Q: The target is a nuclear transport factor 2 family protein from Pseudomonas, and the binder is a 93-residue minibinder. How does the starting design sit?
Target sequence: MSRKQTAEDKIAKVLDSYHAYLKEWKYDEKKSLFSSGGWVFKGKNHTAHEMNSKILARRNQDVQKILKITSESNAGTGDTSLSAQ
Starting design: MRELASIQFVVGRRFIEITAYLDDDGNLIARIDEIDPLTSRPKRLATVKVKGAKPKEMRRALKRVLIARLGMEEEFAEEQAYALADLVRAELQ

Here is the predicted structure of the unmutated complex.
Amino acid sequence: MSRKQTAEDKIAKVLDSYHAYLKEWKYDEKKSLFSSGGWVFKGKNHTAHEMNSKILARRNQDVQKILKITSESNAGTGDTSLSAQ
Amino acid sequence: MRELASIQFVVGRRFIEITAYLDDDGNLIARIDEIDPLTSRPKRLATVKVKGAKPKEMRRALKRVLIARLGMEEEFAEEQAYALADLVRAELQ
Repeated sequence: MSRKQTAEDKIAKVLDSYHAYLKEWKYDEKKSLFSSGGWVFKGKNHTAHEMNSKILARRNQDVQKILKITSESNAGTGDTSLSAQ
Repeated sequence: MRELASIQFVVGRRFIEITAYLDDDGNLIARIDEIDPLTSRPKRLATVKVKGAKPKEMRRALKRVLIARLGMEEEFAEEQAYALADLVRAELQ
């Protein structure tokens, strides 16, 4: 059974992905004394500043996705057709 | 009041931003906001104030508030509190 994907469902997927991305970052207290930093992402160490910069960049990307989803839903309310392929 | 650092994350479907400040009396303040991603408009959820510029005390208080007010999992709340505290410590040096 297929179900029409709403803007809300699309936004939820973006947020779930962002939450998963945030959970990939782990604090390693033992490595925090090294100049490379104590924040681990995909096996590499980062400082708190490097981590925060990457998380902010990802947030901005995900916000743009949400804005696009919302804009397409509002603009296409009368023109949105699921018969188109 | 001087902004030192901020972090951002999500809890469920809620965009959360926590901003740390140093007030005019030298106290650390963390403001926990929910952000509307469409308008960037904040809604204040909680404020944590710690006497003196003590990042460790701010981290402890912030973790408790995140768990109590937002229902965050302990490990995730701890990691977010550490992230803000690390950034604040760097700014205070």

A: It lies across target helices and the strand and loop residues beside them. The binder's first two strands supply Ser6, Gln8, Val10 and Phe15, which face target residues such as Tyr18, His19, Asn52, Arg59 and Val63. Its second helix supplies Phe76, Glu79, Tyr82, Ala83, Asp86 and Leu87, which run past the target's Lys23, Lys26, Trp39 and Ala48. Structures and outcomes alike are computed from interface modelling; none of this is an experimental measurement.

Q: Start with D86Y. The binder's Asp86, on helix 2, hydrogen-bonds to the target's Trp39 and rests on Ala48. Relative to the baseline, is the variant a tighter or a looser binder?

A: Looser, by a wide margin, in the prediction. The model finds no reliable placement for Tyr86, so its new contacts can't be read. Tyr is much larger than Asp and carries no charge, and either difference could be to blame. The baseline keeps Asp86.

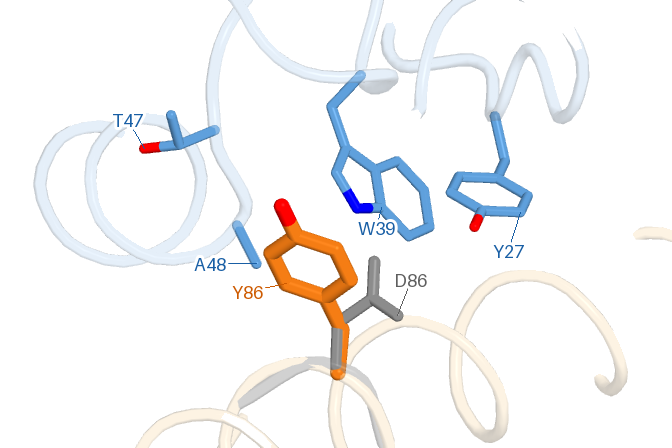
Close-up of D86Y laid onto the earlier design's pose, with the old side chain gray, the new one orange, and target residues Tyr27, Trp39, Thr47 and Ala48 blue. These views use one predicted model apiece and draw its polar contacts as dashes; the text counts only contacts that most of the models share.

Q: Next is Q8F, on strand 1, where Gln8 packs against the target's Arg59. What is the expected affinity change?

A: An increase, and a clear one. Phe8 is modelled against both Leu56 and Arg59 of the target, and the binder's Pro37 gains a contact with Val63. The likely reason is that a large aromatic ring covers this partly greasy patch better than a polar amide does. Phe8 joins the baseline.

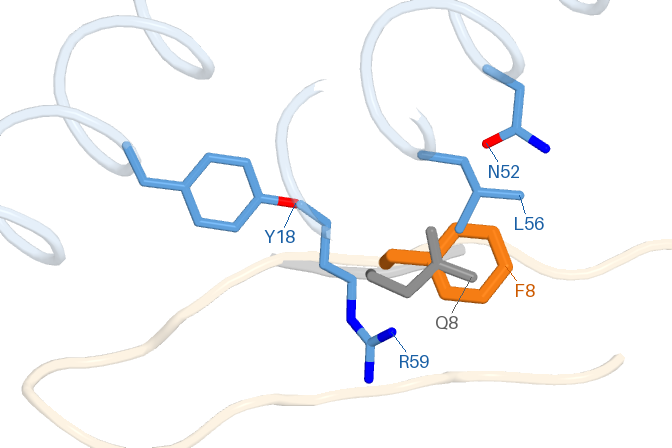
Close-up of Q8F beside target residues Tyr18, Asn52, Leu56 and Arg59.

Q: Back to position 86 with D86N, a replacement of nearly the same size. Asp86 still bonds to the target's Trp39 and touches Ala48. Is the effect on affinity positive, negative, or null?

A: Negative, and strongly so by prediction. Again the modelled side chain has no dependable position. Asn is close to Asp in size and still polar, so the lost negative charge is the likelier culprit here. Asp86 stays.

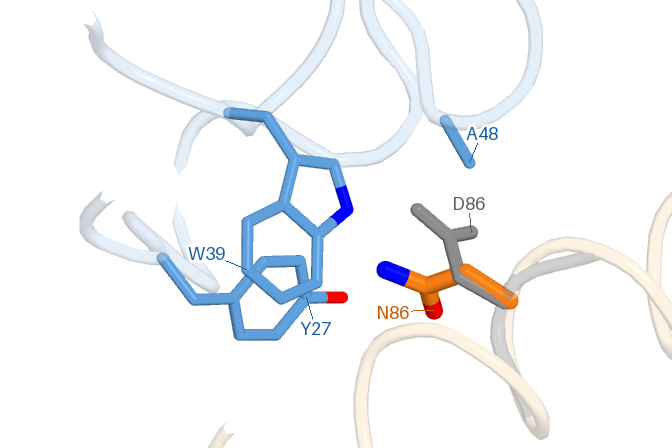
Close-up of D86N laid onto the earlier design's pose, near target residues Tyr27, Trp39 and Ala48.

Q: Now L38I/E73D, both in loops. Leu38 packs on the target's Leu67 and Thr70, while Glu73 forms a salt bridge with Lys23. I'm worried this pair might wreck binding. Should I be?

A: Yes, binding is predicted to worsen, though not collapse. Ile38 keeps Leu67 but loses Thr70, and Asp73 makes only marginal contact with Lys23. Pro37 also leaves Val63, while Leu87 picks up His49. Asp's shorter side chain may fall short of the lysine, but the two replacements can't be judged separately. Neither is kept.

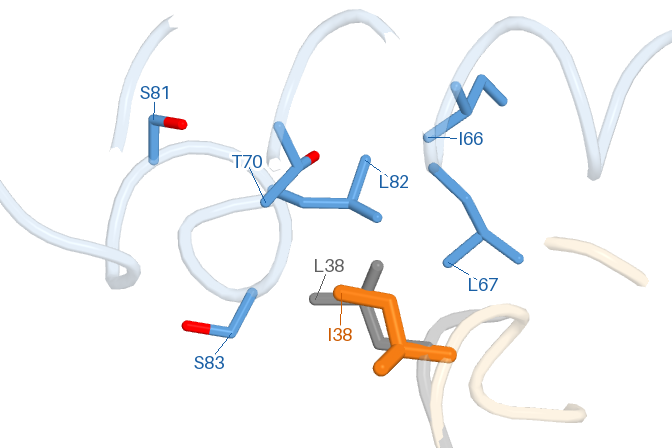
Close-up of L38I near target residues Ile66, Leu67, Thr70, Ser81, Leu82 and Ser83.

Q: Then A83F, on helix 2, where the small Ala83 sits against the target's Trp39. Choose one label: beneficial, detrimental, or neutral.

A: Detrimental, with a large predicted loss. The model can't place Phe83 with any confidence. Ala is tiny and Phe is bulky, so there is probably too little room beside Trp39. Ala83 remains.

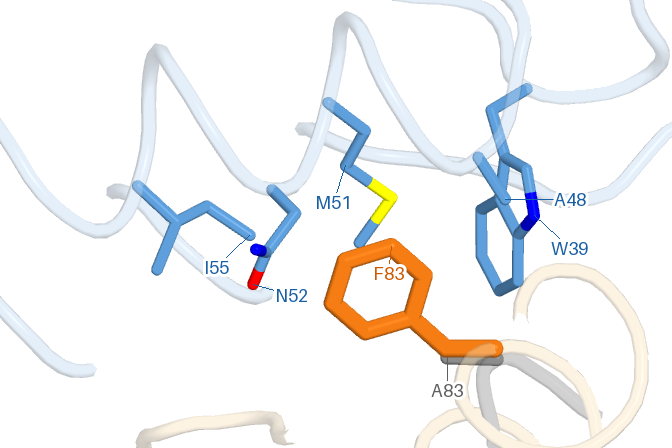
Close-up of A83F near target residues Trp39, Ala48, Met51, Asn52 and Ile55.

Q: How about F9L/A83V? Phe9, on strand 1, only grazes the target's Tyr18 and Leu22, and Ala83 packs on Trp39. Up, down, or flat?

A: Down, and far down, in the prediction. Neither new side chain has a trustworthy position. Val is also larger than Ala, so crowding at 83 is a fair suspicion, but the F9L replacement came along and its share is unknown. The baseline is unchanged.

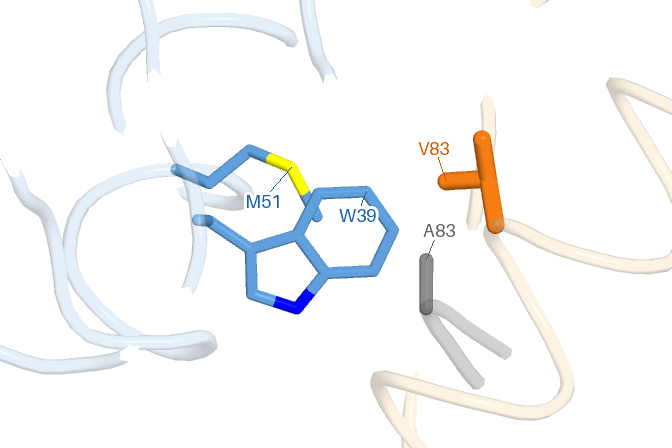
Close-up of A83V near target residues Trp39 and Met51.

Q: Take S6H, at the start of strand 1. Ser6 holds the target's Asn52 through a backbone hydrogen bond. Tighter or looser than the baseline?

A: Looser, plainly but not drastically, as modelled. His6 keeps the backbone bond to Asn52, and the one listed loss is Pro37's contact with Val63. Those contacts don't really explain the drop; the extra bulk of His may play a part. Ser6 stays.

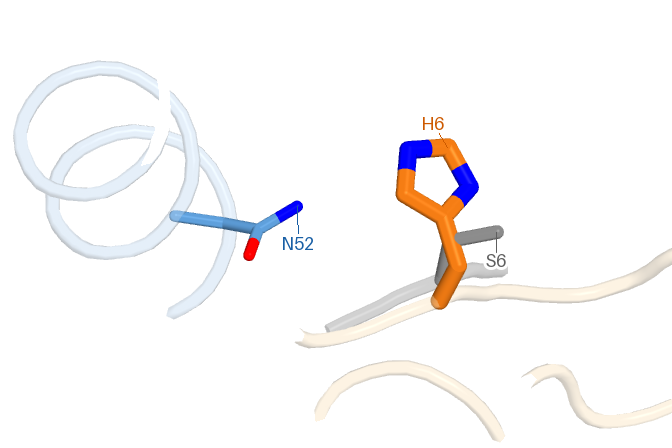
Close-up of S6H beside target residue Asn52.

Q: Two helix 2 replacements next, F76Q/L87F. Phe76 packs on the target's His19, Leu22 and Lys23, and Leu87 on Ala48 and Asn52. What affinity change is expected?

A: A large decrease. Neither Gln76 nor Phe87 settles into a believable position. Gln gives up an aromatic, greasy surface and Phe adds bulk, so either could hurt, and the pair doesn't show which does. Both original residues stay.

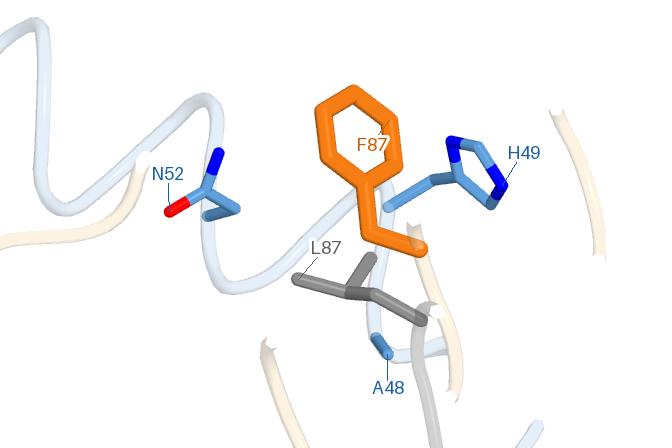
Close-up of L87F near target residues Ala48, His49 and Asn52.

Q: F15Y adds just a hydroxyl. Phe15, on strand 2, packs on the target's Leu15, Arg59, Val63 and Ile66. Positive, negative, or null?

A: Negative, and heavily so by prediction. The pose of Tyr15 is too uncertain to read. Most of those neighbors are greasy, so a polar hydroxyl is probably unwelcome among them. Phe15 holds its place.

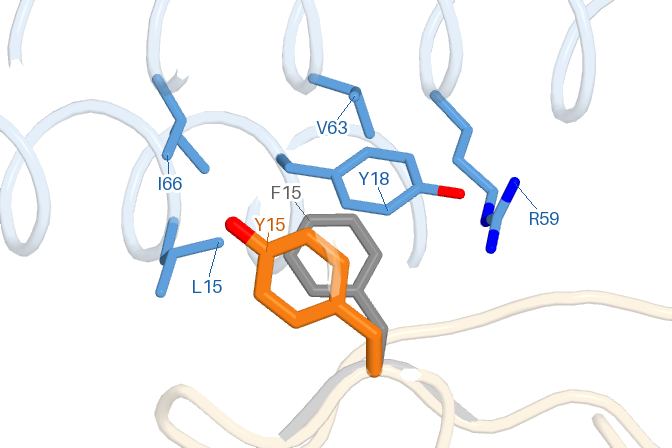
Close-up of F15Y laid onto the earlier design's pose, with target residues Leu15, Tyr18, Arg59, Val63 and Ile66.

Q: E79K reverses a charge. On helix 2, Glu79 makes a salt bridge with the target's Lys26. I'm worried this might wreck binding. Should I be?

A: No, it is predicted to enhance binding, and by a lot. Lys79 does sit near Lys26, like charge to like. But it also packs on Trp39, and its side chain hydrogen-bonds to the backbone of Lys23 and Trp25. The long chain's contact with Trp39 may be worth more than the lost salt bridge. Lys79 enters the baseline beside Phe8.

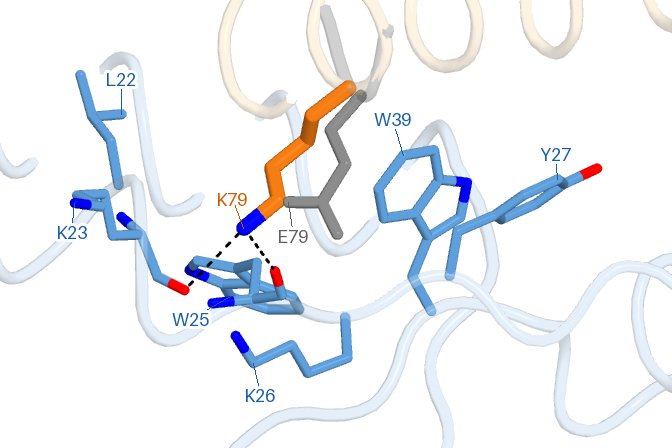
Close-up of E79K near target residues Leu22, Lys23, Trp25, Lys26, Tyr27 and Trp39.

Q: L87I swaps one greasy residue for another of equal size. In this baseline, Leu87 packs on the target's Ala48, His49 and Asn52. Beneficial, detrimental, or neutral?

A: Detrimental, with a large predicted drop. Ile87 keeps Ala48 and Asn52 but loses His49, and the binder's Ile16 loses a backbone hydrogen bond to Arg59. Ile branches closer to the backbone, so it may simply fit less well, though the drop looks bigger than these losses suggest. Leu87 stays.

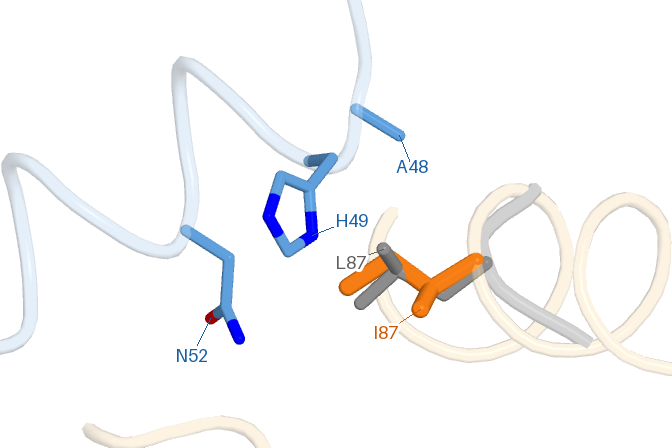
Close-up of L87I near target residues Ala48, His49 and Asn52.

Q: What about R13F/K79S? Arg13, in a loop, packs on the target's Leu15. Lys79 packs on Trp39 and bonds to the backbone of Lys23 and Trp25. Up, down, or flat?

A: Down, steeply, in the prediction. Neither replacement has a reliable modelled position. Ser is probably too short to stand in for Lys at 79, but R13F may share the blame. Arg13 and Lys79 are retained.

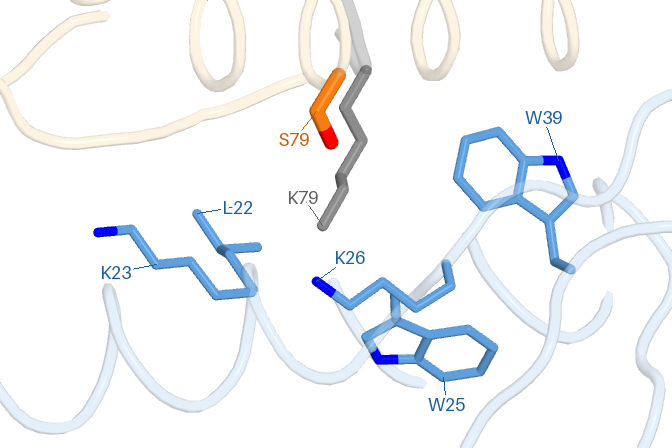
Close-up of K79S near target residues Leu22, Lys23, Trp25, Lys26 and Trp39.

Q: V10T/F15L touches both strands. Val10 packs on the target's Tyr18 and His19; Phe15 on Leu15, Arg59, Val63 and Ile66. Is the variant tighter or looser?

A: Tighter, by a clear margin, in the prediction. Thr10 keeps Tyr18 and hydrogen-bonds to His19 through both backbone and side chain. The binder's new Leu15 touches only the target's Leu15 and Tyr18, fewer residues than Phe did. Elsewhere, Arg13 gains a salt bridge with Asp16, Pro37 moves from Val63 to Ile66, and Leu38 loses Leu67. Thr's polar group probably suits His19, but the gain belongs to the pair. Both are carried forward.

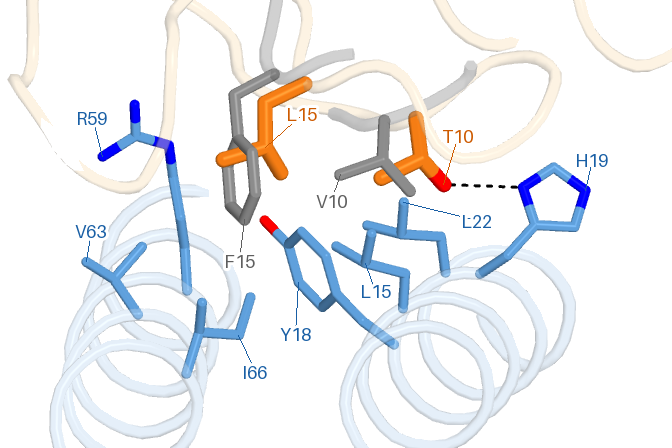
Close-up of F15L and V10T near target residues Leu15, Tyr18, His19, Leu22, Arg59, Val63 and Ile66.

Q: E17G is on strand 2, where Glu17 scarcely reaches the target's Arg59. What affinity change is expected?

A: A large decrease, despite that slim contact. Gly17 touches nothing steadily, and the binder's Arg13 and Leu15 both lose the target's Leu15; Leu15 loses Tyr18 too. Gly is flexible and has no side chain, so it may loosen the strand that holds these neighbors. Glu17 stays.

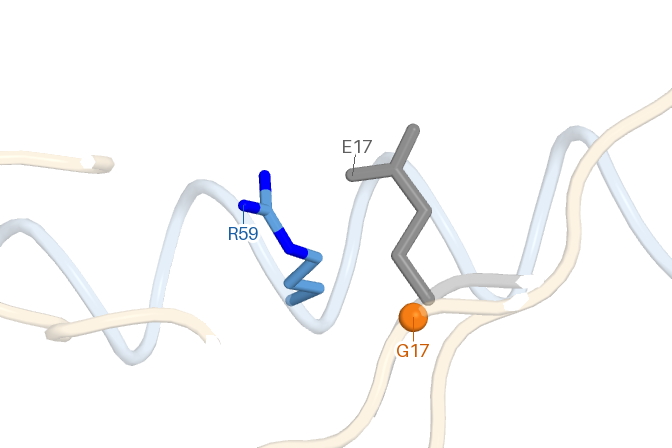
Close-up of E17G beside target residue Arg59.

Q: Consider F9I/L38M. Phe9 barely meets the target's Leu22, and Leu38 now packs on Thr70 alone. Positive, negative, or null?

A: Null, as far as the prediction can tell. Ile9 packs on Leu22, and Met38 reaches Leu67 as well as Thr70. Against that, Phe8 loses Arg59, Thr10 its backbone bond to His19, and Glu73 its salt bridge with Lys23. Gains and losses may cancel. The baseline doesn't change.

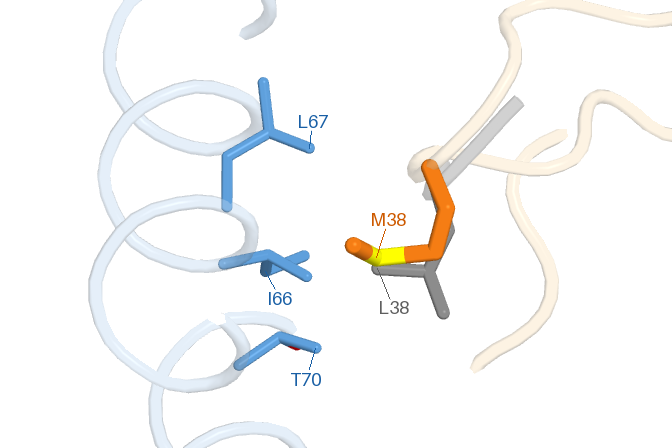
Close-up of L38M near target residues Ile66, Leu67 and Thr70.

Q: K79L removes the charge at 79. Lys79 now bonds to the backbone of the target's Leu22 and Trp25 and packs on Trp39. I'm worried this might wreck binding. Should I be?

A: No, it seems to leave predicted binding alone. Leu79 gives up the hydrogen bonds but packs on both Lys26 and Trp39. Greasy contact probably makes up for the lost polar ones. With no gain to show, Lys79 stays.

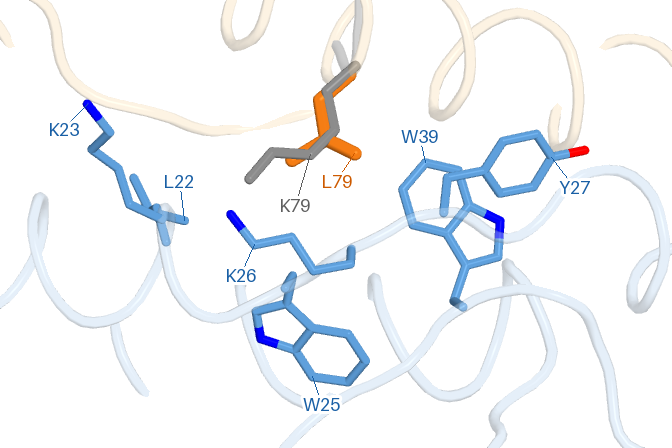
Close-up of K79L near target residues Leu22, Lys23, Trp25, Lys26, Tyr27 and Trp39.

Q: Now R13H/N27D. Arg13 packs on the target's Ala12 and Leu15 and pairs with Asp16, while Asn27, on strand 3, has no steady contact. Beneficial, detrimental, or neutral?

A: Neutral, by prediction. His13 still packs on Ala12 and Leu15 and trades the salt bridge for a hydrogen bond to Asp16. Asp27 touches nothing, just as Asn27 did. His probably does much of Arg's job here. Neither replacement is adopted.

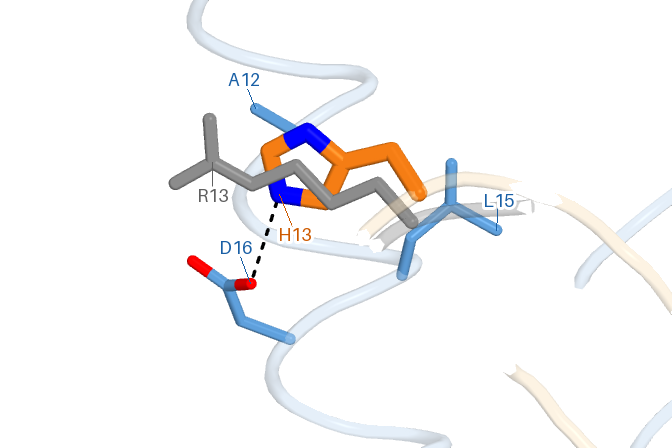
Close-up of R13H near target residues Ala12, Leu15 and Asp16.

Q: L15V trims the binder's Leu15, which packs on the target's own Leu15 and on Tyr18. Up, down, or flat?

A: Down, and by a lot, in the prediction. Val15 keeps the target's Leu15 but loses Tyr18. Arg13 also loses that leucine, and Pro37 loses Ile66. Val is smaller, so it probably fills the site less well. The binder's Leu15 stays.

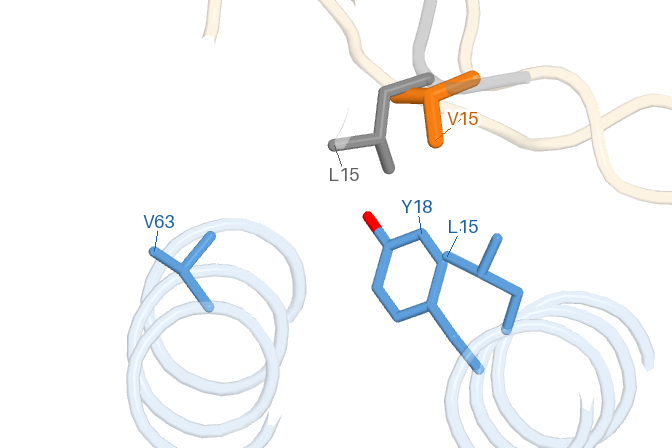
Close-up of L15V near target residues Leu15, Tyr18 and Val63.

Q: And F76Y, on helix 2? Phe76 packs on the target's His19, Leu22 and Lys23. Tighter or looser than the baseline?

A: Looser, by a large predicted margin. Tyr76 keeps His19 and Lys23 but loses Leu22, and the binder's Arg13 and Leu15 both lose the target's Leu15. The added hydroxyl is probably a poor match for greasy Leu22. Phe76 stays.

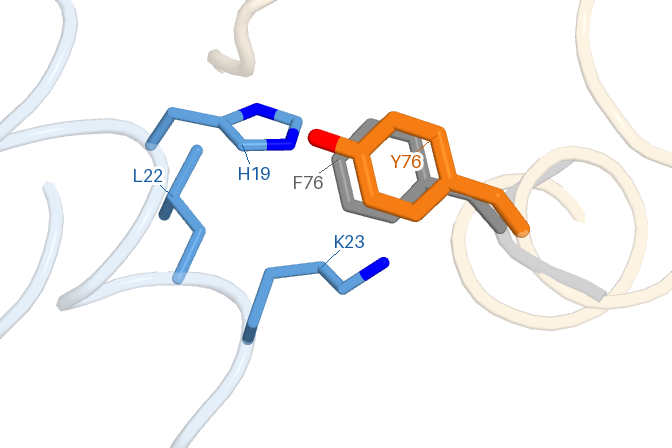
Close-up of F76Y near target residues His19, Leu22 and Lys23.

Q: So which design ends up on top?

A: The one carrying Q8F, V10T, F15L and E79K, predicted to bind far more tightly than the starting design.
Final design: MRELASIFFTVGRRLIEITAYLDDDGNLIARIDEIDPLTSRPKRLATVKVKGAKPKEMRRALKRVLIARLGMEEEFAEKQAYALADLVRAELQ

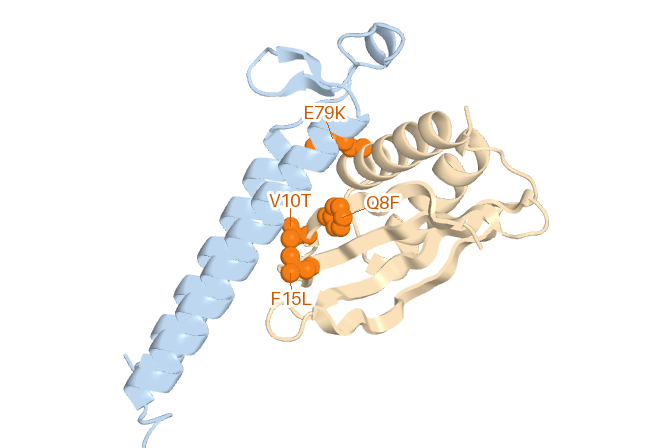
The whole final complex, with the target pale blue, the binder pale orange, and the side chains that differ from the start shown as orange spheres.

Q: What does this target want from a binder?

A: On helix 2, the predictions favor an exact fit. Position 86 wants Asp, charge included, facing Trp39 and Ala48; both Asn and Tyr fail there. Position 87 wants Leu, since even Ile is costly. Position 76 wants Phe against His19, Leu22 and Lys23, without a hydroxyl. Position 83 should stay as small as Ala: Phe fails alone, and Val fails in a pair. Tyr82, modelled against Tyr27, Glu29 and Trp39, is untested.

Position 79 wants a long side chain lying on Trp39. Lys and Leu come out about equal, and Lys far outranks Glu. Ser does badly, though only alongside R13F.

On the strands, position 8 favors Phe over Gln, against Leu56 and Arg59. Position 15 wants a greasy side chain of the right size: Tyr and Val both lose heavily, while Leu improves on Phe only in company with Thr10, which bonds to His19. Keep Ser6 rather than His, and avoid Gly at 17, even though Glu17 hardly touches the target.

The loops look more forgiving. Arg or His serves at 13 near Asp16, and Leu or Met at 38, though His and Met were each tried with a partner. Glu73 can pair with Lys23, but the evidence for needing it is mixed: shortening it coincides with a loss in one pair, while another pair loses the salt bridge at no predicted cost.